# Building a Helical Binder for a Restriction Endonuclease Subunit S

Target, restriction endonuclease subunit S from Macrococcus (possibly one domain of it): MRLDDILNVYGGSIISRIIDYGNIQDVPVYDHKLFSFDAGKHAVNLSDIERIAIKKNAKVRIIKEGDIIINLASGECVIASNQSDGAILPYNYSIIELNAEVEADFFVGWFNFSKEALSQIDYFHQLSGSTDKKITHQMIKDITINLPSSKIQTKIAGLVHTNREAKKHFVIQNLYFEKFLEEHMFDDAS

Starting binder, a 66-residue minibinder: NSSEVYKELLKYLKILLKDYKKLEKQVQDLLDDDDDDDKKKAEAEKFLKIIRKKKKEVKKLIKILQ

The two are predicted to dock like this:
């Protein structure tokens, strides 16, 4: 079955075209820092996130916690964390909306790690003669999936979810461990 | 505010321990349900060993800090 039959793909905004410079710059933009946090690769400090004001009539897509996000430049897929809730979707990321027959964390695991998904992306890149990892909306729609039973999807989704949470919590724990050493073991400046 | 940093460290270590316990159960369930594929079984057993090691390391850190 084609992914076009079971999902919708929504693109983001070109950020430079939607900034209202005459207003308070309060709205966070989804960038590599938030993406890296959602992927469980790095801790995020929300004070480091780019913020903009949006032009009054600009059409923008706002990320909600739990959204499936694909990095179109790298081909990596994540679930938006609470930290990413309310951020503007930029053009180099897309949101995937699944129908009720597909579990979100199953899809994320399948898209990122399955030979079925990865071999088809490689095939489409070979057909285009491209050597980069960029993914288009059309490539996403043209991928086919053999959906397993809901029972199998739930088992895979559980593993994918729990592993992602463990990666995030490890990164956060490590941040606090570093602060603990700084404040308790090596604090000679305060 | 070193007391708050200590509390957050201990909090996230305990959360991480729960994550590893949950992951251990999920992988063990795979081994119990489907043990007729030697390659899948071997890979799951390797992952299970890694999870158990991480779980033990986190338990040790919690005890040291308490």
């Amino acid at each position: 079955m084609r992914l076009d039959d079971i999902l919708n793909v929504y693109g983001g905004s070109i950020i430079s075209r939607i900034i209202d410079y005459g207003n308070i710059q309060d709205v966070p933009v989804y960038d590599h820092k938030l993406f890296s946090f959602d992927a469980g690769k790095h801790a995020v400090n929300l004070s480091d996130i780019e913020r903009i004001a949006i032009k009054k009539n600009a059409k923008v897509r706002i990320i909600k916690e739990g959204d499936i996000i694909i990095n179109l430049a790298s081909g990596e897929c994540v679930i938006a964390s609470n930290q990413s809730d309310g951020a503007i979707l930029p053009y180099n990321y897309s949101i995937i909306e699944l129908n009720a027959e597909v579990e979100a964390d199953f899809f994320v695991g399948w898209f990122n790690f399955s030979k079925e998904a990865l071999s088809q992306i490689d095939y489409f890149h070979q057909l285009s003669g491209s050597t980069d990892k960029k993914i288009t909306h059309q490539m996403i729609k043209d991928i086919t999936i053999n959906l397993p039973s809901s029972k199998i999807q739930t088992k895979i989704a559980g593993l994918v979810h729990t592993n992602r949470e463990a990666k995030k919590h490890f990164v956060i724990q490590n941040l606090y461990f570093e602060k603990f050493l700084e404040e308790h073991m090596f604090d000679d400046a305060s | 505010n070193s007391s708050e940093v200590y509390k957050e460290l201990l909090k996230y270590l305990k959360i991480l321990l729960k994550d590893y316990k949950k992951l251990e159960k999920q992988v063990q369930d795979l081994l119990d349900d489907d043990d007729d594929d030697d390659k899948k079984k071997a890979e799951a057993e390797k992952f299970l060993k890694i999870i158990r090691k991480k779980k033990k390391e986190v338990k040790k850190l919690i005890k040291i800090l308490q």

## The site and the starting interface

The target's site is a helical surface running from Lys151 to Met185. Greasy and aromatic residues (Leu159, Ala166, Phe170, Ile172, Tyr176, Phe177, Phe180) are mixed with polar ones (Thr162, His169, Gln173) and charged ones (Lys151, Lys155, Glu165, Lys179, Glu183).

The binder lays its first helix along this surface. Val5 and Leu9 sit near the target's Phe180, Leu16 sits near Phe170, and Asp33 pairs with Lys155. The second helix adds only Leu65, against Phe180.

Both the structures and the binding effects described here are computed, by modelling each interface and scoring it; nothing is measured, and real binding remains unknown. Each variant is compared with the reference, the best design so far, which at the outset is the starting binder.

## The middle of the first helix

What happens with the mutation Ile15 to Leu, when Ile15 rests against the target's His169?

Predicted binding is stronger, and Leu15 joins the reference. It still rests on His169, much as Ile15 did. The differences lie elsewhere: binder Asp19 now reaches Glu165 and hydrogen-bonds to the backbone of Ala166, while the backbone of Ser2 loses its hydrogen bond to His184. The two side chains are alike in size and polarity, so the gain may come through Asp19.

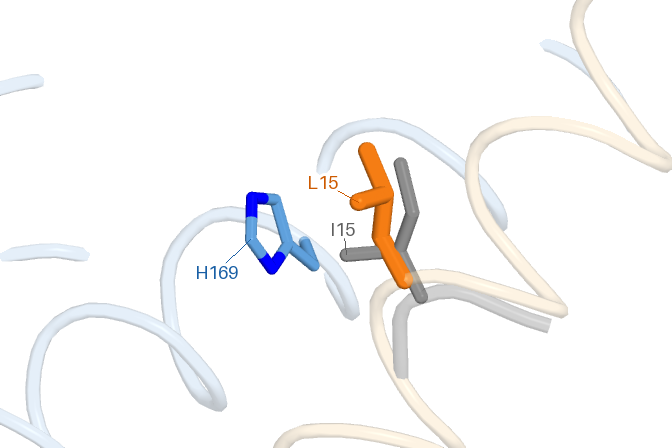
Close-up of Ile15 to Leu beside the target's His169, with the old side chain gray, the new one orange and the target residue blue. Here and below, any dashes link polar atoms that lie close in one sampled model; the text follows the consensus of the predictions, so the two can differ.

Next, consider three mutations together: Leu13 to Tyr, Lys22 to Phe and Leu65 to Gln. In the reference these residues touch Gln173, Thr162 and Phe180 respectively. How does the variant compare?

It shows a large predicted loss, and the reference stays unchanged. The model gives no dependable placement for the new side chains, so there are no new contacts to read. Polar Gln65 is probably a poorer partner for Phe180 than leucine, but the three effects cannot be separated.

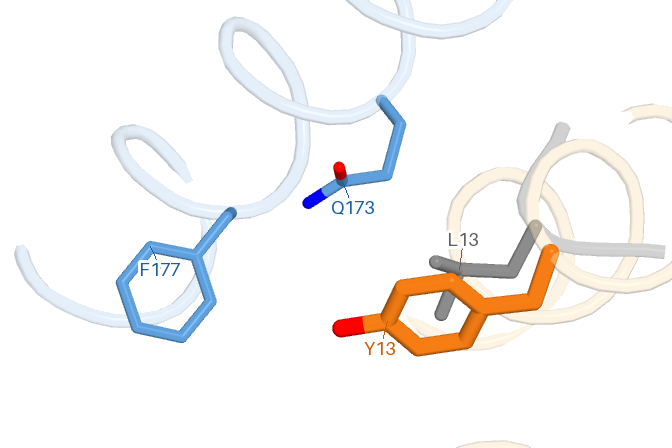
Close-up of Leu13 to Tyr, with the target's Gln173 and Phe177.

Tyr12 lies across His169, Ile172, Gln173 and Tyr176 of the target. What does Tyr12 to Asp do there?

The predicted effect is strongly negative, and Tyr12 stays. Again the modelled interface is too uncertain to supply contacts. A likely reason is that a negative charge fits poorly on a patch that includes Ile172 and Tyr176.

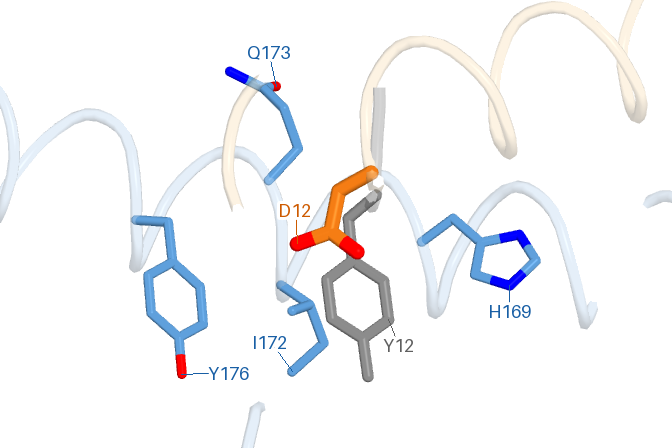
Close-up of Tyr12 to Asp, with the target's His169, Ile172, Gln173 and Tyr176.

Suppose instead that the same position changes from Tyr12 to Thr, alongside Leu61 to Lys on the second helix, where Leu61 has no lasting contact. Is this variant better or worse than the reference?

It is expected to enhance affinity, and both mutations are carried forward. Thr12 keeps His169, Ile172 and Gln173 but gives up Tyr176, and Lys61 only grazes Gln173. Threonine is small and uncharged, which may be why this patch accepts it when it rejects aspartate. How much Lys61 contributes is unknown.

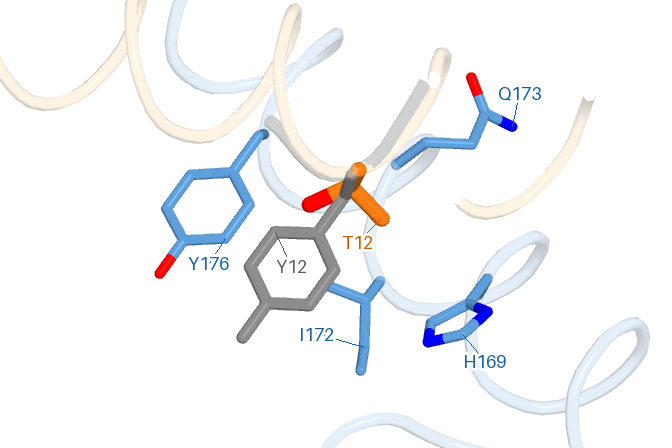
Close-up of Tyr12 to Thr, with the target's His169, Ile172, Gln173 and Tyr176.

## The first turns and Asp19

In the reference, Val5 contacts Tyr176, Lys179 and Phe180. Asp19 touches Glu165 and Ala166, and hydrogen-bonds to both His169 and the backbone of Ala166. What follows from Val5 to Phe with Asp19 to Asn?

Predicted binding is weaker, so neither mutation is kept. Phe5 holds its neighbors and adds Glu183, yet Leu9 loses Tyr176 and Phe180. Asn19 keeps the bond to His169 but not the one to the Ala166 backbone. The larger Phe5 may crowd Leu9, though the pair leaves the blame undivided.

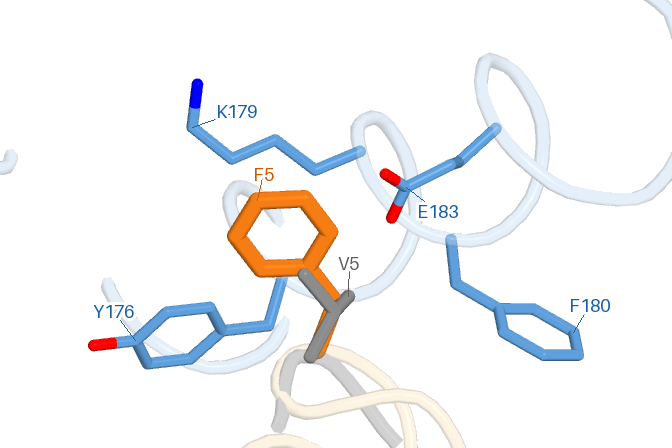
Close-up of Val5 to Phe, with the target's Tyr176, Lys179, Phe180 and Glu183.

What if position 19 changes alone, from Asp19 to Ser?

A large loss is predicted, and Asp19 stays. Ser19 still touches Ala166 and hydrogen-bonds to His169, but it misses Glu165 and the Ala166 backbone. With nothing else mutated, the loss belongs to this position. Serine is shorter and uncharged, which probably leaves it unable to do both of aspartate's jobs.

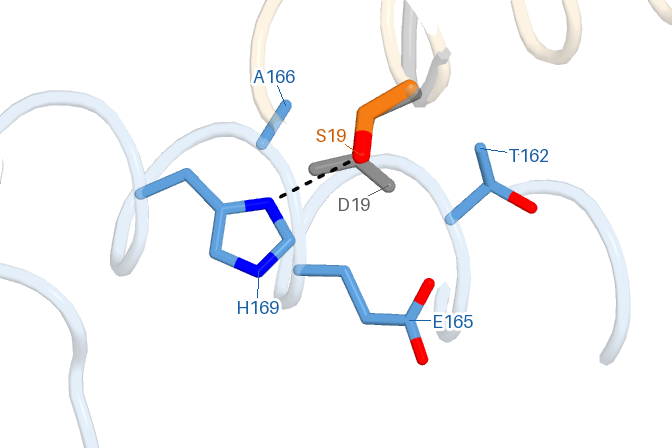
Close-up of Asp19 to Ser, with the target's Thr162, Glu165, Ala166 and His169.

## The far end of the first helix and the facing second helix

Asp34, near the end of the first helix, has no lasting contact with the target. Does Asp34 to Tyr matter?

The predicted effect is positive, and Tyr34 enters the reference. Tyr34 itself still touches nothing steadily. Nearby, however, Leu30 now meets Lys155, while Asp33 gains a salt bridge with Lys151 and contact with Ile152. The benefit may be indirect, through these neighbors, but the contacts do not prove it.

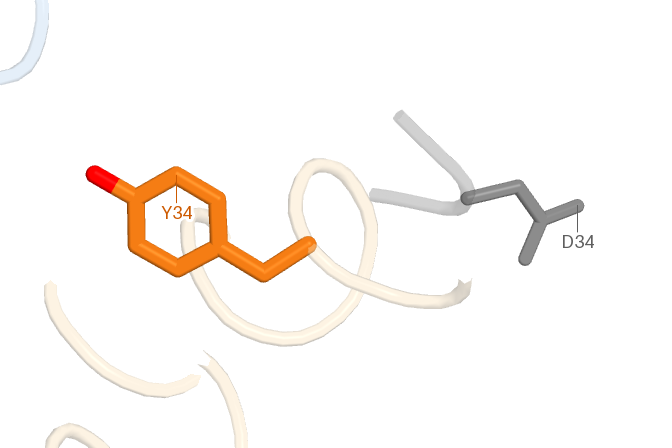
Close-up of Asp34 to Tyr, with the old binder laid onto the new pose and no target residue close enough to be drawn.

Now three mutations come at once: Val5 to Thr, Glu8 to Ile and Ile64 to Phe. Val5 touches Tyr176, Lys179, Phe180 and Glu183; Glu8 touches Tyr176; Ile64 has no steady partner. What is the combined effect?

The variant has a predicted gain, and all three mutations are kept. Thr5 holds the same four residues and adds a hydrogen bond to Glu183. Ile8 stays on Tyr176, and Phe64 finds Met185. Lys61 also hydrogen-bonds to Gln173 and Leu65 contacts Phe180, while the backbone of Ser2 loses a hydrogen bond to Glu183. Greasy Ile8 plausibly suits aromatic Tyr176 better than charged Glu8 does, but no single mutation can claim the gain.

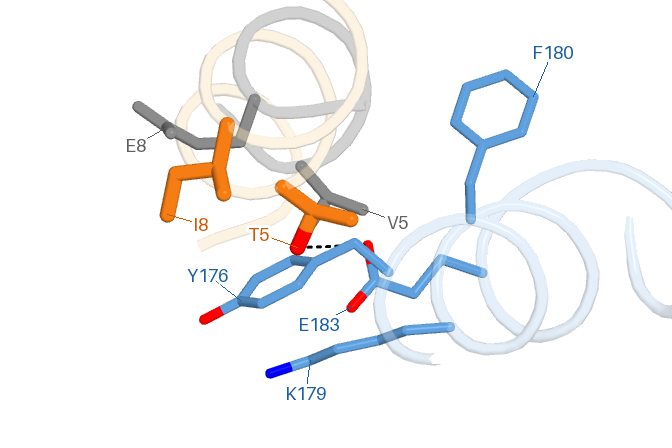
Close-up of Val5 to Thr and Glu8 to Ile, with the target's Tyr176, Lys179, Phe180 and Glu183.

Tyr6 makes only marginal contact with Phe180, and Leu31 makes none that lasts. What do Tyr6 to Gln and Leu31 to Met change?

Predicted affinity is essentially unchanged, and the reference stands. Gln6 rests more firmly on Phe180, while Met31 remains without a partner. The extra contact brings no visible benefit, and the contacts do not say why.

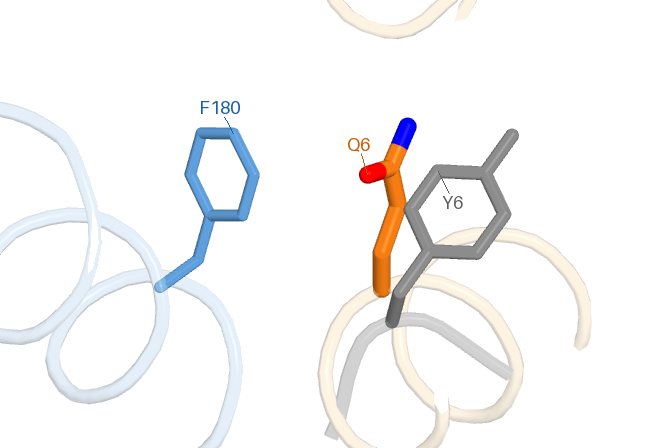
Close-up of Tyr6 to Gln, with the target's Phe180.

## The polar anchors and the greasy core

Three contacting residues change together here: Thr12 to Glu, Asp19 to His and Gln26 to Tyr. Thr12 sits on His169, Ile172 and Gln173. Asp19 makes its two hydrogen bonds, and Gln26 touches Leu159 while hydrogen-bonding to Thr162 and the backbone of Gly158. Can the replacements match them?

The variant is expected to reduce affinity greatly, and it is set aside. Glu12 gains a hydrogen bond to His169 and keeps Ile172 and Gln173. His19 touches Thr162, Glu165 and Ala166 but makes neither of aspartate's hydrogen bonds. Tyr26 packs against Gly158 and Leu159 without glutamine's bonds. Asp33 also loses Lys151 and Ile152, and Leu30 loses Lys155. Lost polar bonds are a likely cause, with the shares unresolved.

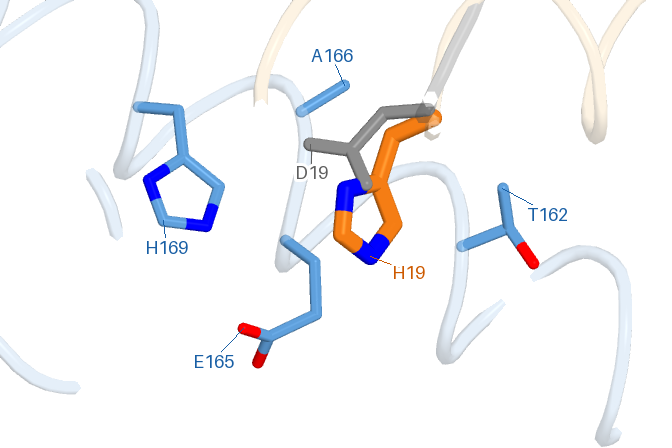
Close-up of Asp19 to His, with the target's Thr162, Glu165, Ala166 and His169.

Leu16 lies against Ala166, His169 and Phe170. What does Leu16 to Ser do?

Predicted binding is far weaker, and Leu16 remains. Ser16 hydrogen-bonds to Gln173 but leaves all three former partners. Asp19 loses Glu165 and its bond to the Ala166 backbone, and Tyr20 loses Ala166. A small polar side chain probably cannot replace leucine's greasy contact with Phe170.

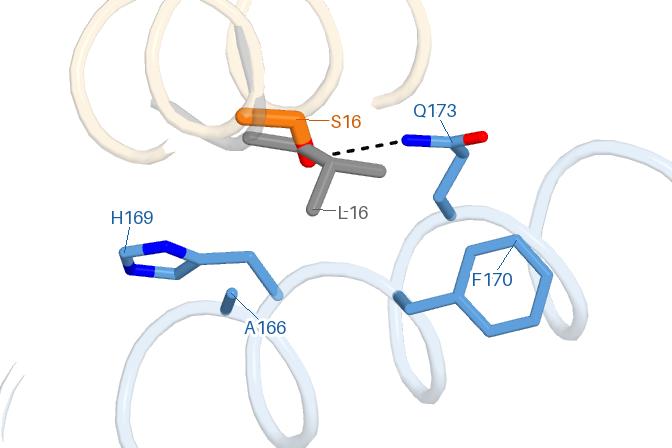
Close-up of Leu16 to Ser, with the target's Ala166, His169, Phe170 and Gln173.

What happens if Thr5 to Ile is joined by Asp19 to Phe, given that Thr5 hydrogen-bonds to Glu183 and Asp19 to His169 and the Ala166 backbone?

The predicted loss is large, and both original residues stay. Ile5 keeps Lys179, Phe180 and Glu183 but drops Tyr176 and the hydrogen bond. Phe19 touches Thr162, Glu165, Ala166 and His169, yet makes no hydrogen bond. Farther along, Leu23 loses Asn163, Leu30 loses Lys155 and Asp33 loses Lys151. Phenylalanine's side chain cannot hydrogen-bond as aspartate's does, a probable part of the cost.

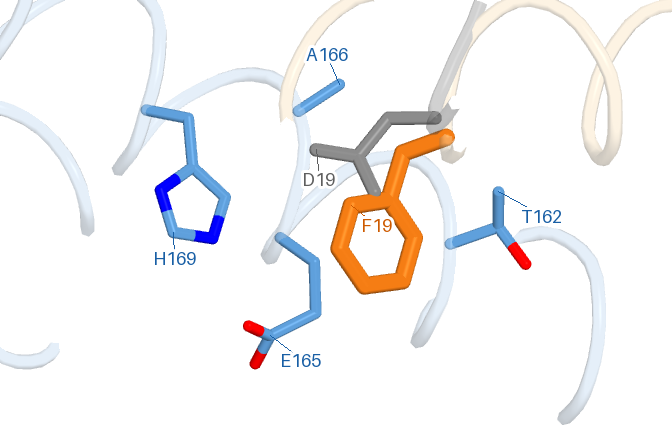
Close-up of Asp19 to Phe, with the target's Thr162, Glu165, Ala166 and His169.

Consider Leu13 to Gln, Asp19 to Ile and Val27 to Tyr. Leu13 touches Gln173, Asp19 holds its two hydrogen bonds, and Val27 only brushes Leu159. Where does this variant land?

It falls far below the reference in predicted binding and is not adopted. The modelled placement is too unsure to assign new contacts. Isoleucine cannot supply aspartate's side-chain hydrogen bonds, which may contribute, but the other two mutations could matter as well.

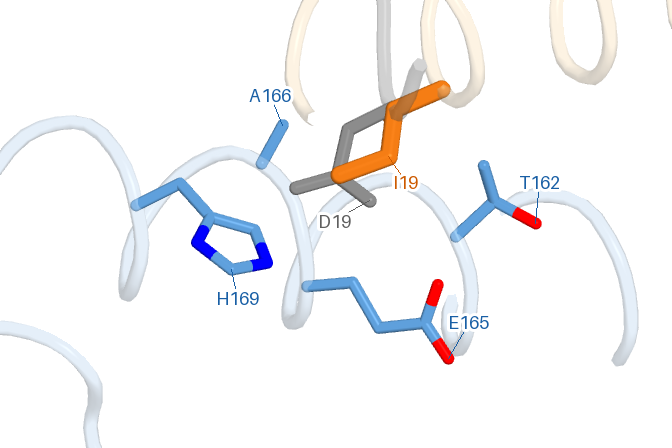
Close-up of Asp19 to Ile, with the target's Thr162, Glu165, Ala166 and His169.

## The outer faces and the loop

What does Tyr6 to Gln do by itself, when Tyr6 barely reaches Phe180?

No real change is predicted, and Tyr6 stays. Gln6 does settle on Phe180, but this fails to shift the prediction. The position seems tolerant of both side chains.

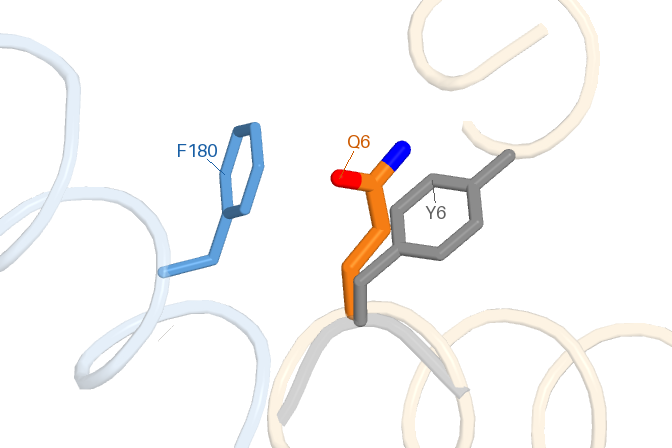
Close-up of Tyr6 to Gln on its own, with the target's Phe180.

Asp38 begins the second helix, away from any steady target contact. What does Asp38 to Glu bring?

The predicted affinity holds level, and the reference is kept. Glu38 also has no lasting contact. The charge is the same and the target is out of reach, so a neutral result is unsurprising.

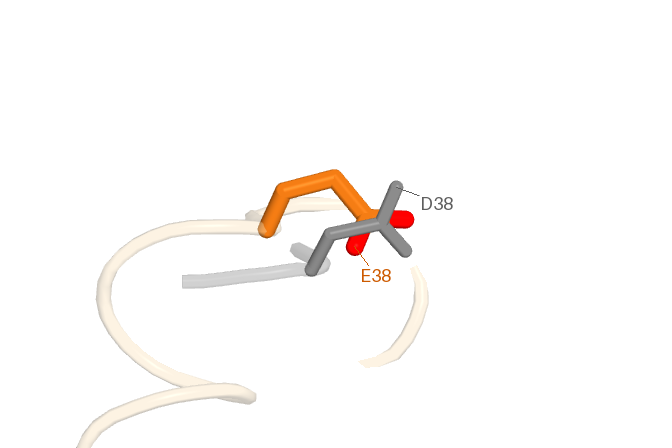
Close-up of Asp38 to Glu, with no target residue close enough to be drawn.

Leu31 to Met is now paired with Asp36 to Leu in the loop; neither original residue has a steady partner. Does the pair alter binding?

The prediction is about even, and neither mutation is taken up. Both new side chains stay clear of the target, yet Asp33 loses its salt bridge with Lys151 and its contact with Ile152. That loss without a visible penalty suggests that the Lys151 contact may count for little, or that something else offsets it.

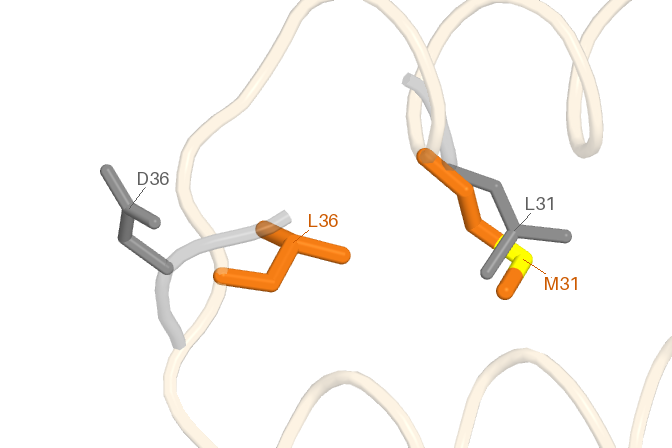
Close-up of Leu31 to Met and Asp36 to Leu, with no target residue close enough to be drawn.

Finally, Ser3 has no steady contact near the start of the first helix. What does Ser3 to Thr do?

Predicted binding is effectively the same, and Ser3 stays. Thr3 gains no partner either, and the two side chains are both small and polar.

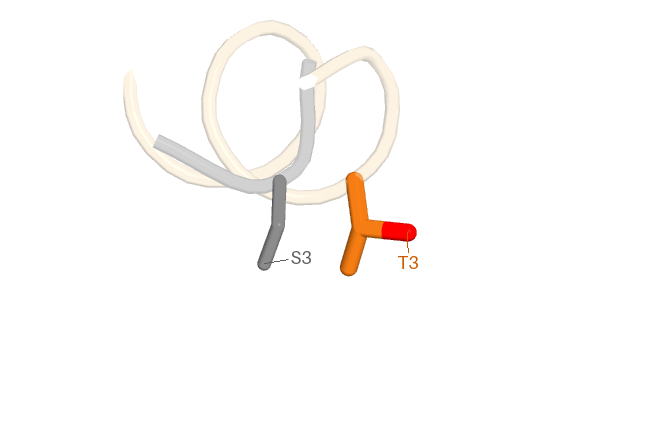
Close-up of Ser3 to Thr, with no target residue close enough to be drawn.

## The finished complex

The best design is therefore the reference carrying Thr5, Ile8, Thr12, Leu15, Tyr34, Lys61 and Phe64. Its predicted binding is far stronger than that of the starting binder.

Final binder: NSSETYKILLKTLKLLLKDYKKLEKQVQDLLDDYDDDDKKKAEAEKFLKIIRKKKKEVKKKIKFLQ

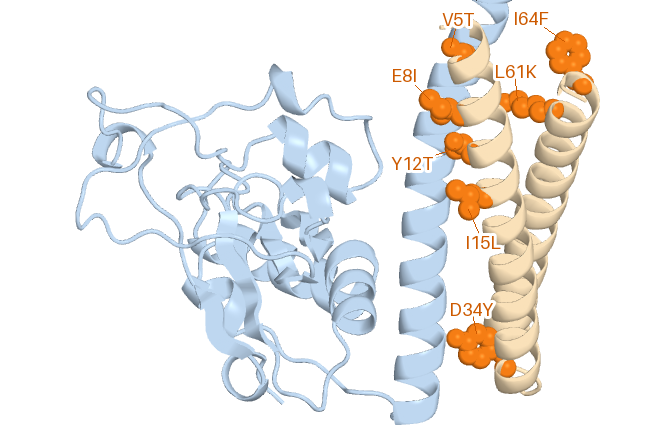
The whole final complex, with the target pale blue, the binder pale orange and the side chains that differ from the start shown as orange spheres.

## What this target wants from a binder

The predictions favor a first helix that is greasy where it meets the target's greasy residues and polar at a few exact points. Leu16 is the clearest greasy position: it covers Ala166, His169 and Phe170, and serine alone costs a great deal. Leu9 lies along Tyr176, Phe177 and Phe180 but is never mutated, so its importance is only inferred.

Position 19 wants aspartate, able to bond to both His169 and the Ala166 backbone. Serine alone fails badly, and every variant with asparagine, histidine, phenylalanine or isoleucine there also loses, though always in company. Gln26 makes similar polar contacts with Gly158 and Thr162, but its one replacement is tested only within a group.

Position 12 favors a small, uncharged threonine over tyrosine, with the caveat that Lys61 arrives alongside it. Aspartate there is best avoided, and glutamate is suspect. At position 5, threonine beside Glu183 and Phe180 looks suitable, and at position 8 isoleucine beside Tyr176 does too, though they are tested together with Phe64.

Asp33 suits the lysines at 151 and 155, but the value of the Lys151 contact is doubtful. Positions 3, 6, 31, 36 and 38 show little predicted effect from the changes tried, so effort is better spent on the contacting face. The predictions advise against trading a well-placed hydrogen bond for mere bulk, or a greasy contact for a polar one.